The target is a helix-turn-helix transcriptional regulator from Streptomyces.

Target sequence: MRAMPRSNNDKFPLFYVTDGPWPQVVLAPTAPLSAHCGLLLARDLDRTMRSRELSLRGLAEMAQVAHSTVARVLNGEVLPDIGTLTRLEDALDLQLWPGPAAVRAAAAGGTANPGRL

Starting nanobody, numbered sequentially along the chain: QVQLVESGGGLVQAGGSLRLSCAASGFTYSVLVSGWYRQAPGKQRELVAAISRDGRTVYGDSVKGRFTISRGNAKNTVYLQMNSLSVEDTAVYYCARATSSEDESGYLQVYLYWGQGTQVTVSS

Computed backbone of the complex, before any changes:
Amino acid sequence: MRAMPRSNNDKFPLFYVTDGPWPQVVLAPTAPLSAHCGLLLARDLDRTMRSRELSLRGLAEMAQVAHSTVARVLNGEVLPDIGTLTRLEDALDLQLWPGPAAVRAAAAGGTANPGRL
Amino acid sequence: QVQLVESGGGLVQAGGSLRLSCAASGFTYSVLVSGWYRQAPGKQRELVAAISRDGRTVYGDSVKGRFTISRGNAKNTVYLQMNSLSVEDTAVYYCARATSSEDESGYLQVYLYWGQGTQVTVSS
């Protein structure tokens, strides 16, 4: 019996961290594009929370998302599903998901660090 | 004080096997991921294998099918079983752990901890 690949592991950004404090980290060169998107999402969300003085619990309440779900996104443990992402974007009135183009643009515009915004 | 201690490294002939162990102590924060990374001279540190607190695993492409990461029953020890070793596996192997805590202002902090490393040398 052959083991099936687990697609959710590609969506676990923290697995690919090689250096630095999260979310200001360096990801492995082999990190999938989804991990880079997850890193940029976590950075942008963390920065937004700090600039608006929103705690983890405050954001979770405002977006009507479970506290643990928001925590896991911020920790780089998961990518949010579309419903969770939509609720967060609506609550913050902000586009959070960078998409592959933004990841590639960040890599092309500076050092060879695709995790930068 | 948090401490990660690797053991089980050494010299082995190509085709052989080794089992690395990582013992963790002093952790009071929520553990997110435990893993093994390696660095050969002149190369960047690379992911070898990692296991999440939910038991999900990931492997580097060059070791998939040959290496297996696992945890002990008490979850303070992480193992790396390395089979079919080749010269390209020669490196210092580091145990690593990511943890999370929430500060007084309600923001999450994630920290990476690294062991001192154990040398694995594969002779041809």

All structures and changes in binding described here are computed predictions, not laboratory measurements.

## Candidate 1: position 105

The starting nanobody serves as the first reference. The mutation is glycine in place of Ser105, a CDR3 residue that only grazes target Ser55.

The change is predicted to be neutral, and the reference stays. Gly105 grazes the same serine, while binder Tyr107 gains contact with target Met49. The serine side chain probably contributes little.

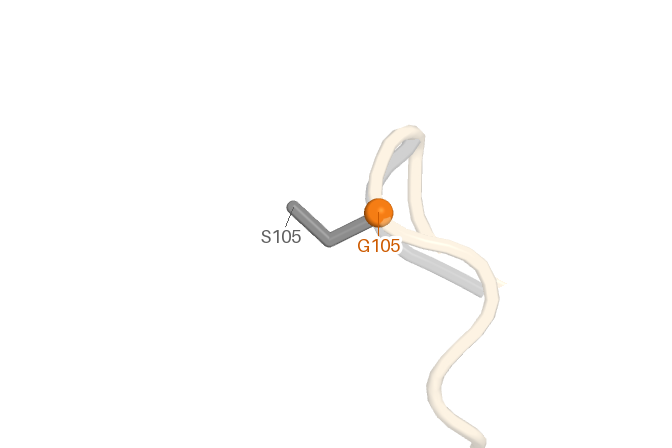
Glycine in place of Ser105, with no target residue near enough to draw; close-ups show old side chains in gray, new ones in orange and target residues in blue. Each close-up shows one of several predicted models, with close polar atoms joined by dashes; the description keeps to bonds found in a majority of the models.

## Candidate 2: positions 53 and 98

This candidate has lysine in place of Arg53 in CDR2 and glycine in place of Ala98 in CDR3. Arg53 forms a salt bridge with target Glu77, close to the like charge of target Arg72. Ala98 rests against target Leu14.

The pair ranks lower and is dropped. Lys53 keeps both charge interactions, but Gly98 has no steady contact, and binder Val58 loses target Tyr16. Removing a methyl group from a hydrophobic contact is a plausible cost, though the lysine may share responsibility.

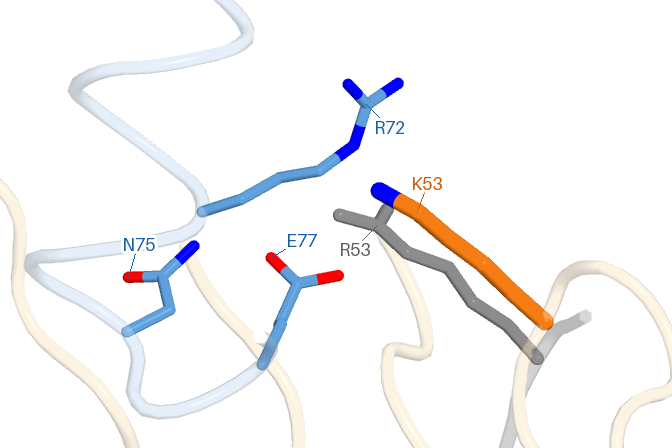
Lysine in place of Arg53, with target Arg72, Asn75 and Glu77.

## Candidate 3: position 109

Arginine goes in place of Gln109, a CDR3 residue at the edge of contact with target Arg50.

The candidate ranks about level with the reference and is not kept. Arg109 finds no lasting partner, and framework Tyr37 loses its hydrogen bond to the backbone of target Val17. Neither lost interaction appears essential.

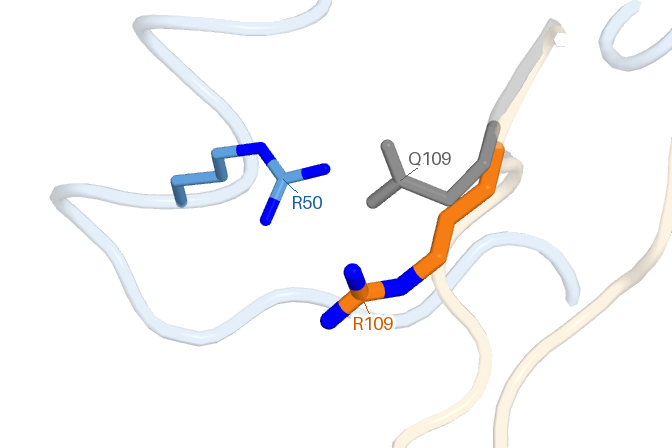
Arginine in place of Gln109, with target Arg50.

## Candidate 4: positions 105 and 107

CDR3 receives tyrosine in place of Ser105 and glutamine in place of Tyr107. Ser105 brushes target Ser55, and Tyr107 lies against target Arg50.

Together they are predicted to be harmless, but the reference is unchanged. Tyr105 remains peripheral. Gln107 still lies against Arg50 and hydrogen bonds to the backbone of target Leu54, while the backbone of binder Leu108 gains a hydrogen bond to Arg50. A long polar side chain can apparently stand in for the ring.

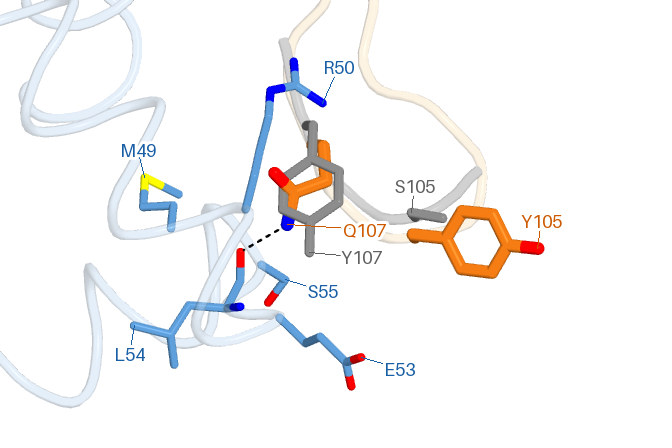
Glutamine in place of Tyr107 and tyrosine in place of Ser105, with target Met49, Arg50, Glu53, Leu54 and Ser55.

## Candidate 5: position 33

The mutation is aspartate in place of Val33, which sits in CDR1 against target Leu14 and Phe15.

It is predicted to be strongly deleterious and is discarded. The nanobody can no longer be placed reliably, so new contacts cannot be read. The likely cause is the cost of stripping water from a carboxylate beside hydrophobic side chains that offer it no polar partner.

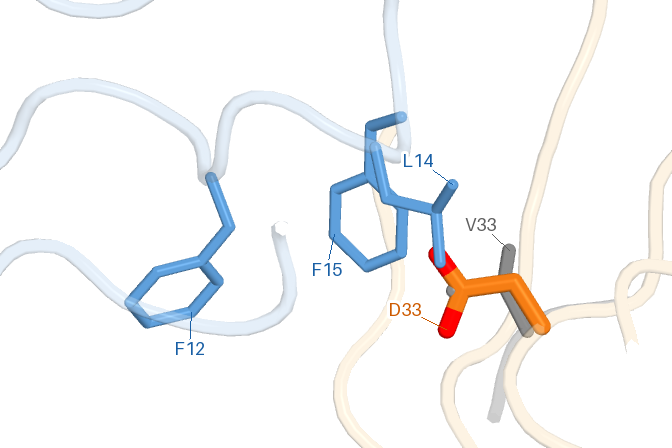
Aspartate in place of Val33, with target Phe12, Leu14 and Phe15.

## Candidate 6: positions 102 and 107

Serine goes in place of both Glu102 and Tyr107 in CDR3. Glu102 has marginal contact with target Leu56, Arg57 and His67, and Tyr107 leans on target Arg50.

This candidate ranks lower and is set aside. Its position on the target is too uncertain to assign contacts. Serine may be too short to cover Arg50 as tyrosine and glutamine do, but the loss of Glu102 could also matter.

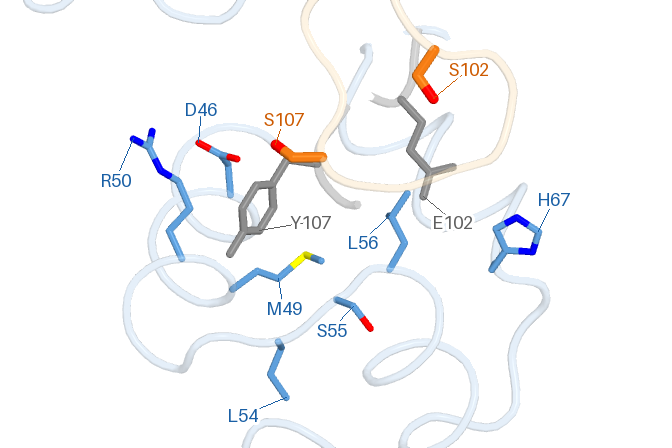
Serine in place of Tyr107 and Glu102, with target residues including Arg50, Leu56 and His67.

## Candidate 7: position 108

Here serine stands in place of Leu108, a CDR3 residue nestled among target Leu56, Ala71 and Leu74.

The ranking hardly moves, and the reference holds. Ser108 hydrogen bonds to target Asn75, and binder Tyr107 picks up target Met49. These gains may offset the lost hydrophobic packing.

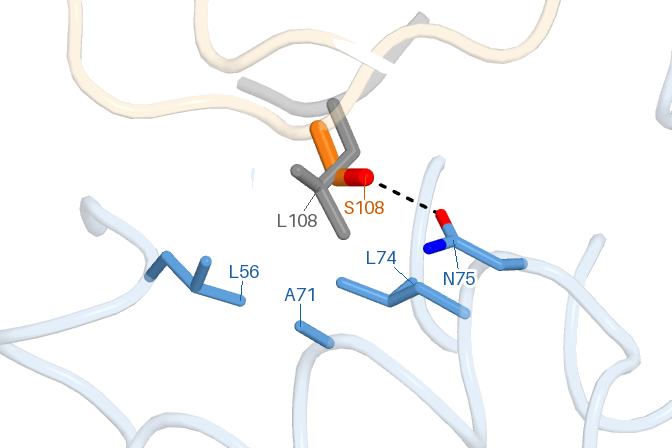
Serine in place of Leu108, with target Leu56, Ala71, Leu74 and Asn75.

## Candidate 8: position 111

The candidate carries aspartate in place of Tyr111, a CDR3 residue with no persistent target contact.

The mutation is predicted to be neutral and is not carried forward. Asp111 also stays clear of the target. Binder Val58 trades target Tyr16 for Asn9, and binder Tyr107 reaches target Met49. A charge is probably easy to accommodate outside the contact surface.

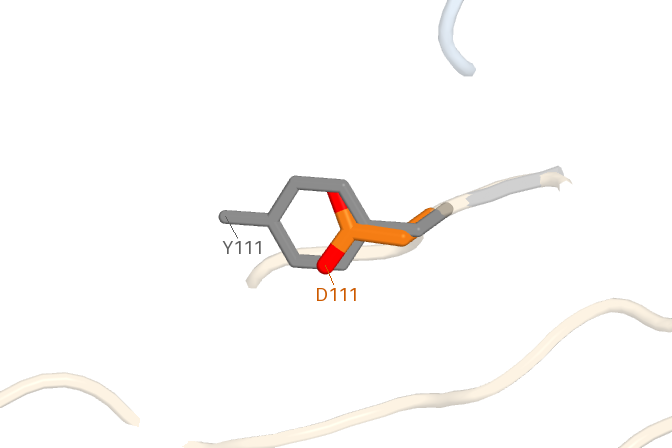
Aspartate in place of Tyr111, with no target residue in drawing range.

## Candidate 9: position 100

Tyrosine goes in place of Ser100, which hydrogen bonds from CDR3 to target Asn75.

The exchange is predicted to be harmful, so serine stays. Tyr100 presses against Asn75 without the hydrogen bond, and binder Val58 loses target Tyr16. The site seems better suited to a small polar group than to a bulky ring.

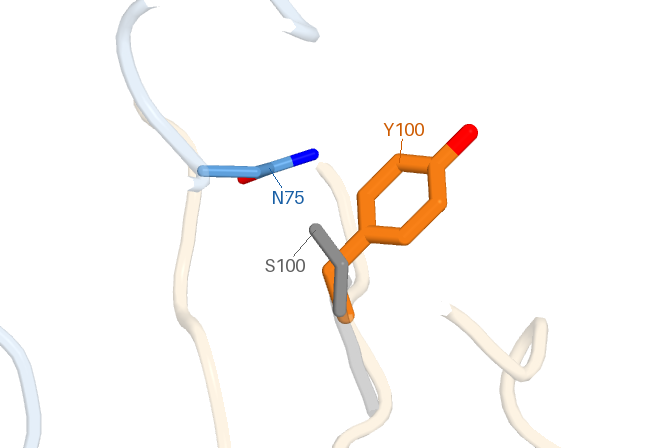
Tyrosine in place of Ser100, with target Asn75.

## Candidate 10: positions 52 and 105

The mutations are asparagine in place of Ser52 in CDR2 and arginine in place of Ser105 in CDR3. Ser52 contacts target Phe12 and Phe15, while Ser105 skims target Ser55.

The candidate ranks higher and becomes the reference, carrying both mutations. Asn52 retains only Phe15, and Arg105 still skims Ser55. Binder Arg56 now meets Phe15 and binder Val58 meets target Asn9, while binder Leu47 and Val58 lose target Tyr16. The shifts suggest a better fit around CDR2, but neither mutation is tested alone.

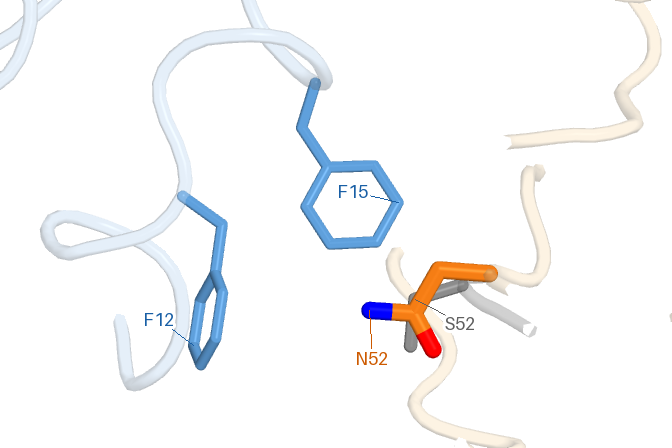
Asparagine in place of Ser52, with target Phe12 and Phe15.

## Candidate 11: position 106

This candidate has valine in place of Gly106, whose CDR3 backbone hydrogen bonds to the backbone of target Leu56.

It ranks far lower and is dropped. The backbone bond disappears, and Val106 only brushes target Arg50. Binder Tyr107 gains target Ser55 and a hydrogen bond to the backbone of target Leu54, but binder Arg56, Val58 and Leu108 lose target Phe15, Asn9 and Leu74, respectively. Glycine probably permits a close approach or loop shape that branched valine cannot.

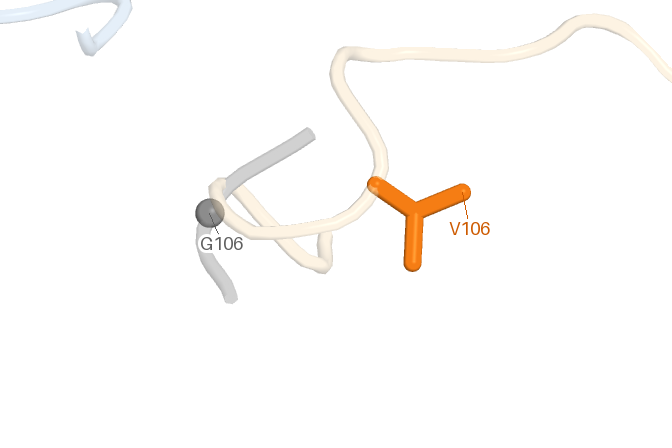
Valine in place of Gly106, with the old binder laid onto the new pose and no target residue near enough to draw.

## Candidate 12: positions 107 and 108

CDR3 takes phenylalanine in place of Tyr107 and tyrosine in place of Leu108. Tyr107 touches target Arg50, and Leu108 touches target Leu56, Ala71 and Leu74.

The combination is predicted to be deleterious and is not kept. Phe107 covers target Met49 and Arg50, while Tyr108 exchanges target Leu74 for Asn75. Binder Ser100 loses its hydrogen bond to Asn75, and binder Arg105 approaches the like charge of Arg50. In CDR2, Arg56 loses target Phe15 and Thr57 its backbone bond to target Asn9. Crowding by Tyr108 is a possible cause, although the two mutations cannot be separated.

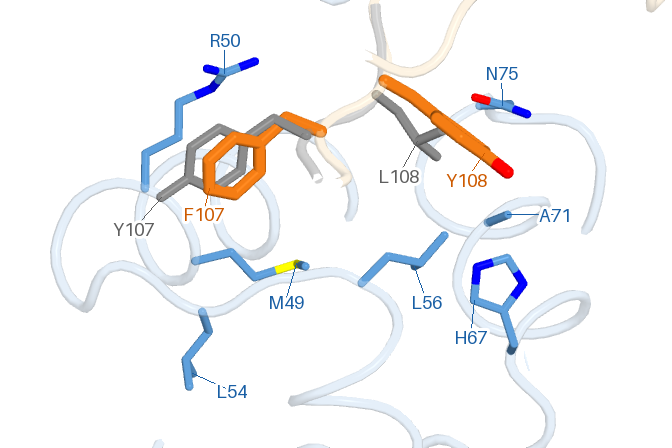
Tyrosine in place of Leu108 and phenylalanine in place of Tyr107, with target residues including Met49, Arg50, Leu56, Ala71 and Asn75.

## Candidate 13: positions 52 and 102

Leucine goes in place of Asn52 in CDR2, and phenylalanine in place of Glu102 in CDR3. In the reference, Asn52 lies against target Phe15 and Glu102 forms a salt bridge with target Arg57.

The pair is predicted to be very harmful and is discarded. No dependable binding arrangement emerges. Phenylalanine cannot form the salt bridge and leucine may fit poorly beside Phe15, but there are no contacts to settle the cause.

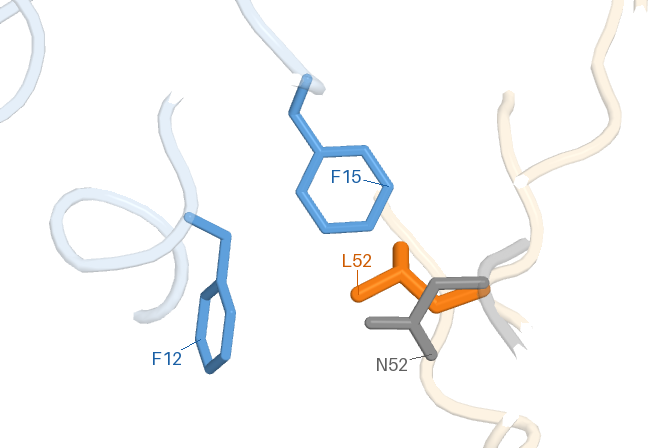
Leucine in place of Asn52, with the variant laid onto the earlier design's pose beside target Phe12 and Phe15.

## Candidate 14: position 56

The mutation is isoleucine in place of binder Arg56 in CDR2. The arginine hydrogen bonds to target Asn9 and lies along Asn9, Phe12 and Phe15.

Predicted to be beneficial, it joins the reference. Ile56 contacts target Lys11 and Phe15, binder Leu47 regains target Tyr16, and binder Val58 moves from Asn9 to Lys11. Binder Val33 loses Phe15, and binder Thr57 loses its backbone bond to Asn9. A compact hydrophobic group probably suits the phenyl ring and the lysine's carbon chain, and it removes a positive charge near Lys11.

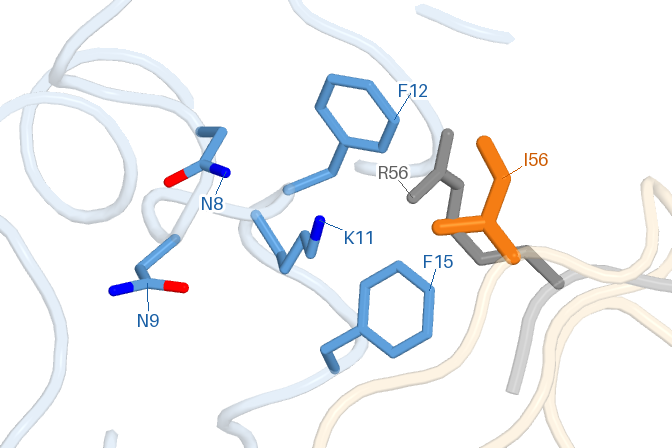
Isoleucine in place of Arg56, with target Asn8, Asn9, Lys11, Phe12 and Phe15.

## Candidate 15: position 102

Aspartate stands in place of Glu102 in CDR3, which now only grazes target Leu56, Arg57 and His67.

The result ranks alongside the reference, which keeps glutamate. The shorter Asp102 preserves the charge but makes no steady contact, suggesting that those glancing contacts add little.

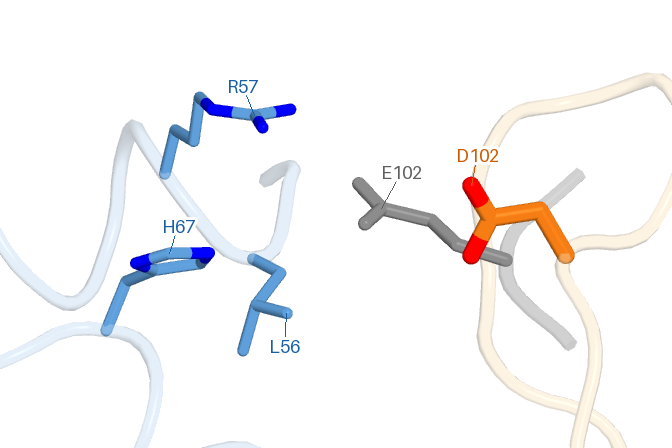
Aspartate in place of Glu102, with target Leu56, Arg57 and His67.

## Candidate 16: positions 53 and 56

CDR2 receives glutamate in place of Arg53 and proline in place of Ile56. Arg53 pairs with target Glu77 near target Arg72, and Ile56 rests on target Lys11 and Phe15.

The candidate ranks far lower, and neither mutation is kept. Glu53 has no stable partner, and Pro56 scarcely reaches target Phe12. Binder Val33 regains Phe15, but binder Leu47 loses target Tyr16. Charge reversal removes the salt bridge, while proline gives up packing and may distort the loop; either or both could explain the fall.

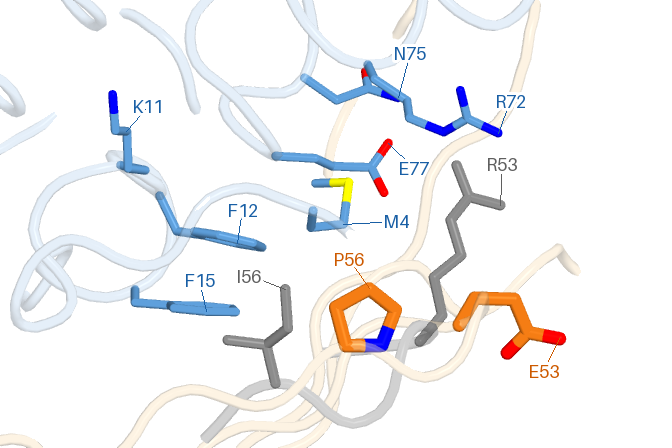
Proline in place of Ile56 and glutamate in place of Arg53, with target residues including Lys11, Phe12, Phe15, Arg72 and Glu77.

## Candidate 17: position 30

The candidate has aspartate in place of Ser30, a CDR1 residue without a regular target contact.

The mutation is predicted to be helpful and enters the reference. Asp30 makes no steady contact either, although framework Arg45 gains packing against target Thr18. The contacts do not clearly explain the improvement.

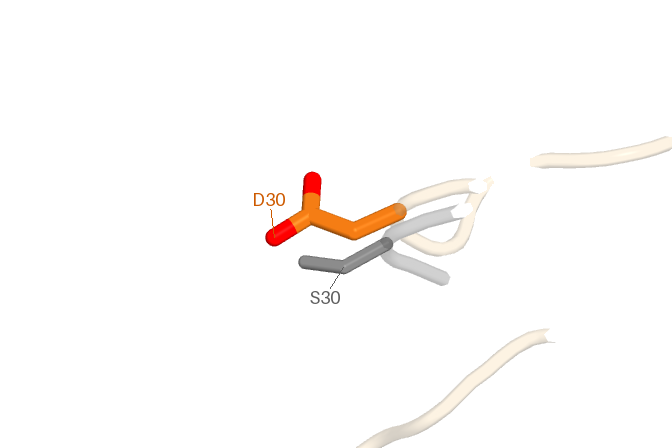
Aspartate in place of Ser30, with no target residue close enough to show.

## Candidate 18: position 109

Glycine goes in place of Gln109 in CDR3, which lightly brushes target Trp22 and Arg50.

This ranks lower, so glutamine stays. Gly109 has no lasting contact, but neither does the tolerated arginine of candidate 3. Added loop flexibility is therefore a likelier cause than lost contact.

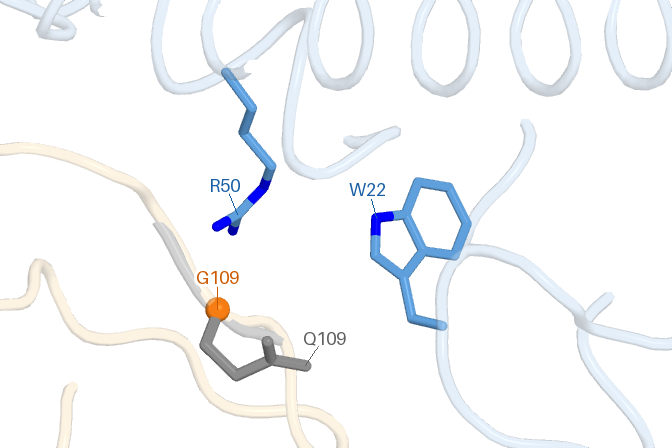
Glycine in place of Gln109, with target Trp22 and Arg50.

## The resulting design

Candidate 17 is the best overall, ranking far higher than the start with a confidently predicted interface. It carries aspartate in place of Ser30, asparagine in place of Ser52, isoleucine in place of Arg56 and arginine in place of Ser105.

Final sequence: QVQLVESGGGLVQAGGSLRLSCAASGFTYDVLVSGWYRQAPGKQRELVAAINRDGITVYGDSVKGRFTISRGNAKNTVYLQMNSLSVEDTAVYYCARATSSEDERGYLQVYLYWGQGTQVTVSS

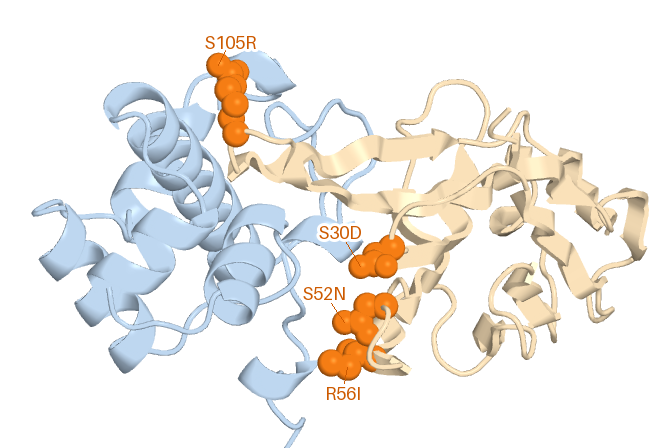
The whole final complex, with the target pale blue, the binder pale orange and side chains that differ from the start as orange spheres.

## What the predictions favor

The predictions favor largely nonpolar cover for target Leu14, Phe15 and Tyr16, supplied by binder Leu32, Val33, Leu47, Ala50, Ile56, Val58 and Ala98, with Asn52 alongside. Isoleucine is preferred to arginine at binder position 56. Framework Tyr37 and Arg45 add hydrogen bonds to the target backbone and join Trp114 against target Thr18.

The favored designs also keep a positive side chain at binder position 53 for target Glu77, a small hydrogen-bonding one at 100 for target Asn75, and glycine at 106 for the backbone of target Leu56. In the final design, binder Asp54 pairs with target Arg72. Binder position 107 accepts tyrosine or glutamine, 108 accepts leucine or serine, and 105 is permissive. Aspartate is favored at 30 for reasons that remain unclear.

Single mutations argue against aspartate at binder position 33, a large ring at 100, a branched side chain at 106 and glycine at 109. With less certainty, paired mutations warn against leucine at 52, charge reversal at 53, proline at 56, glycine at 98, loss of the acid at 102, serine at 107 and tyrosine at 108.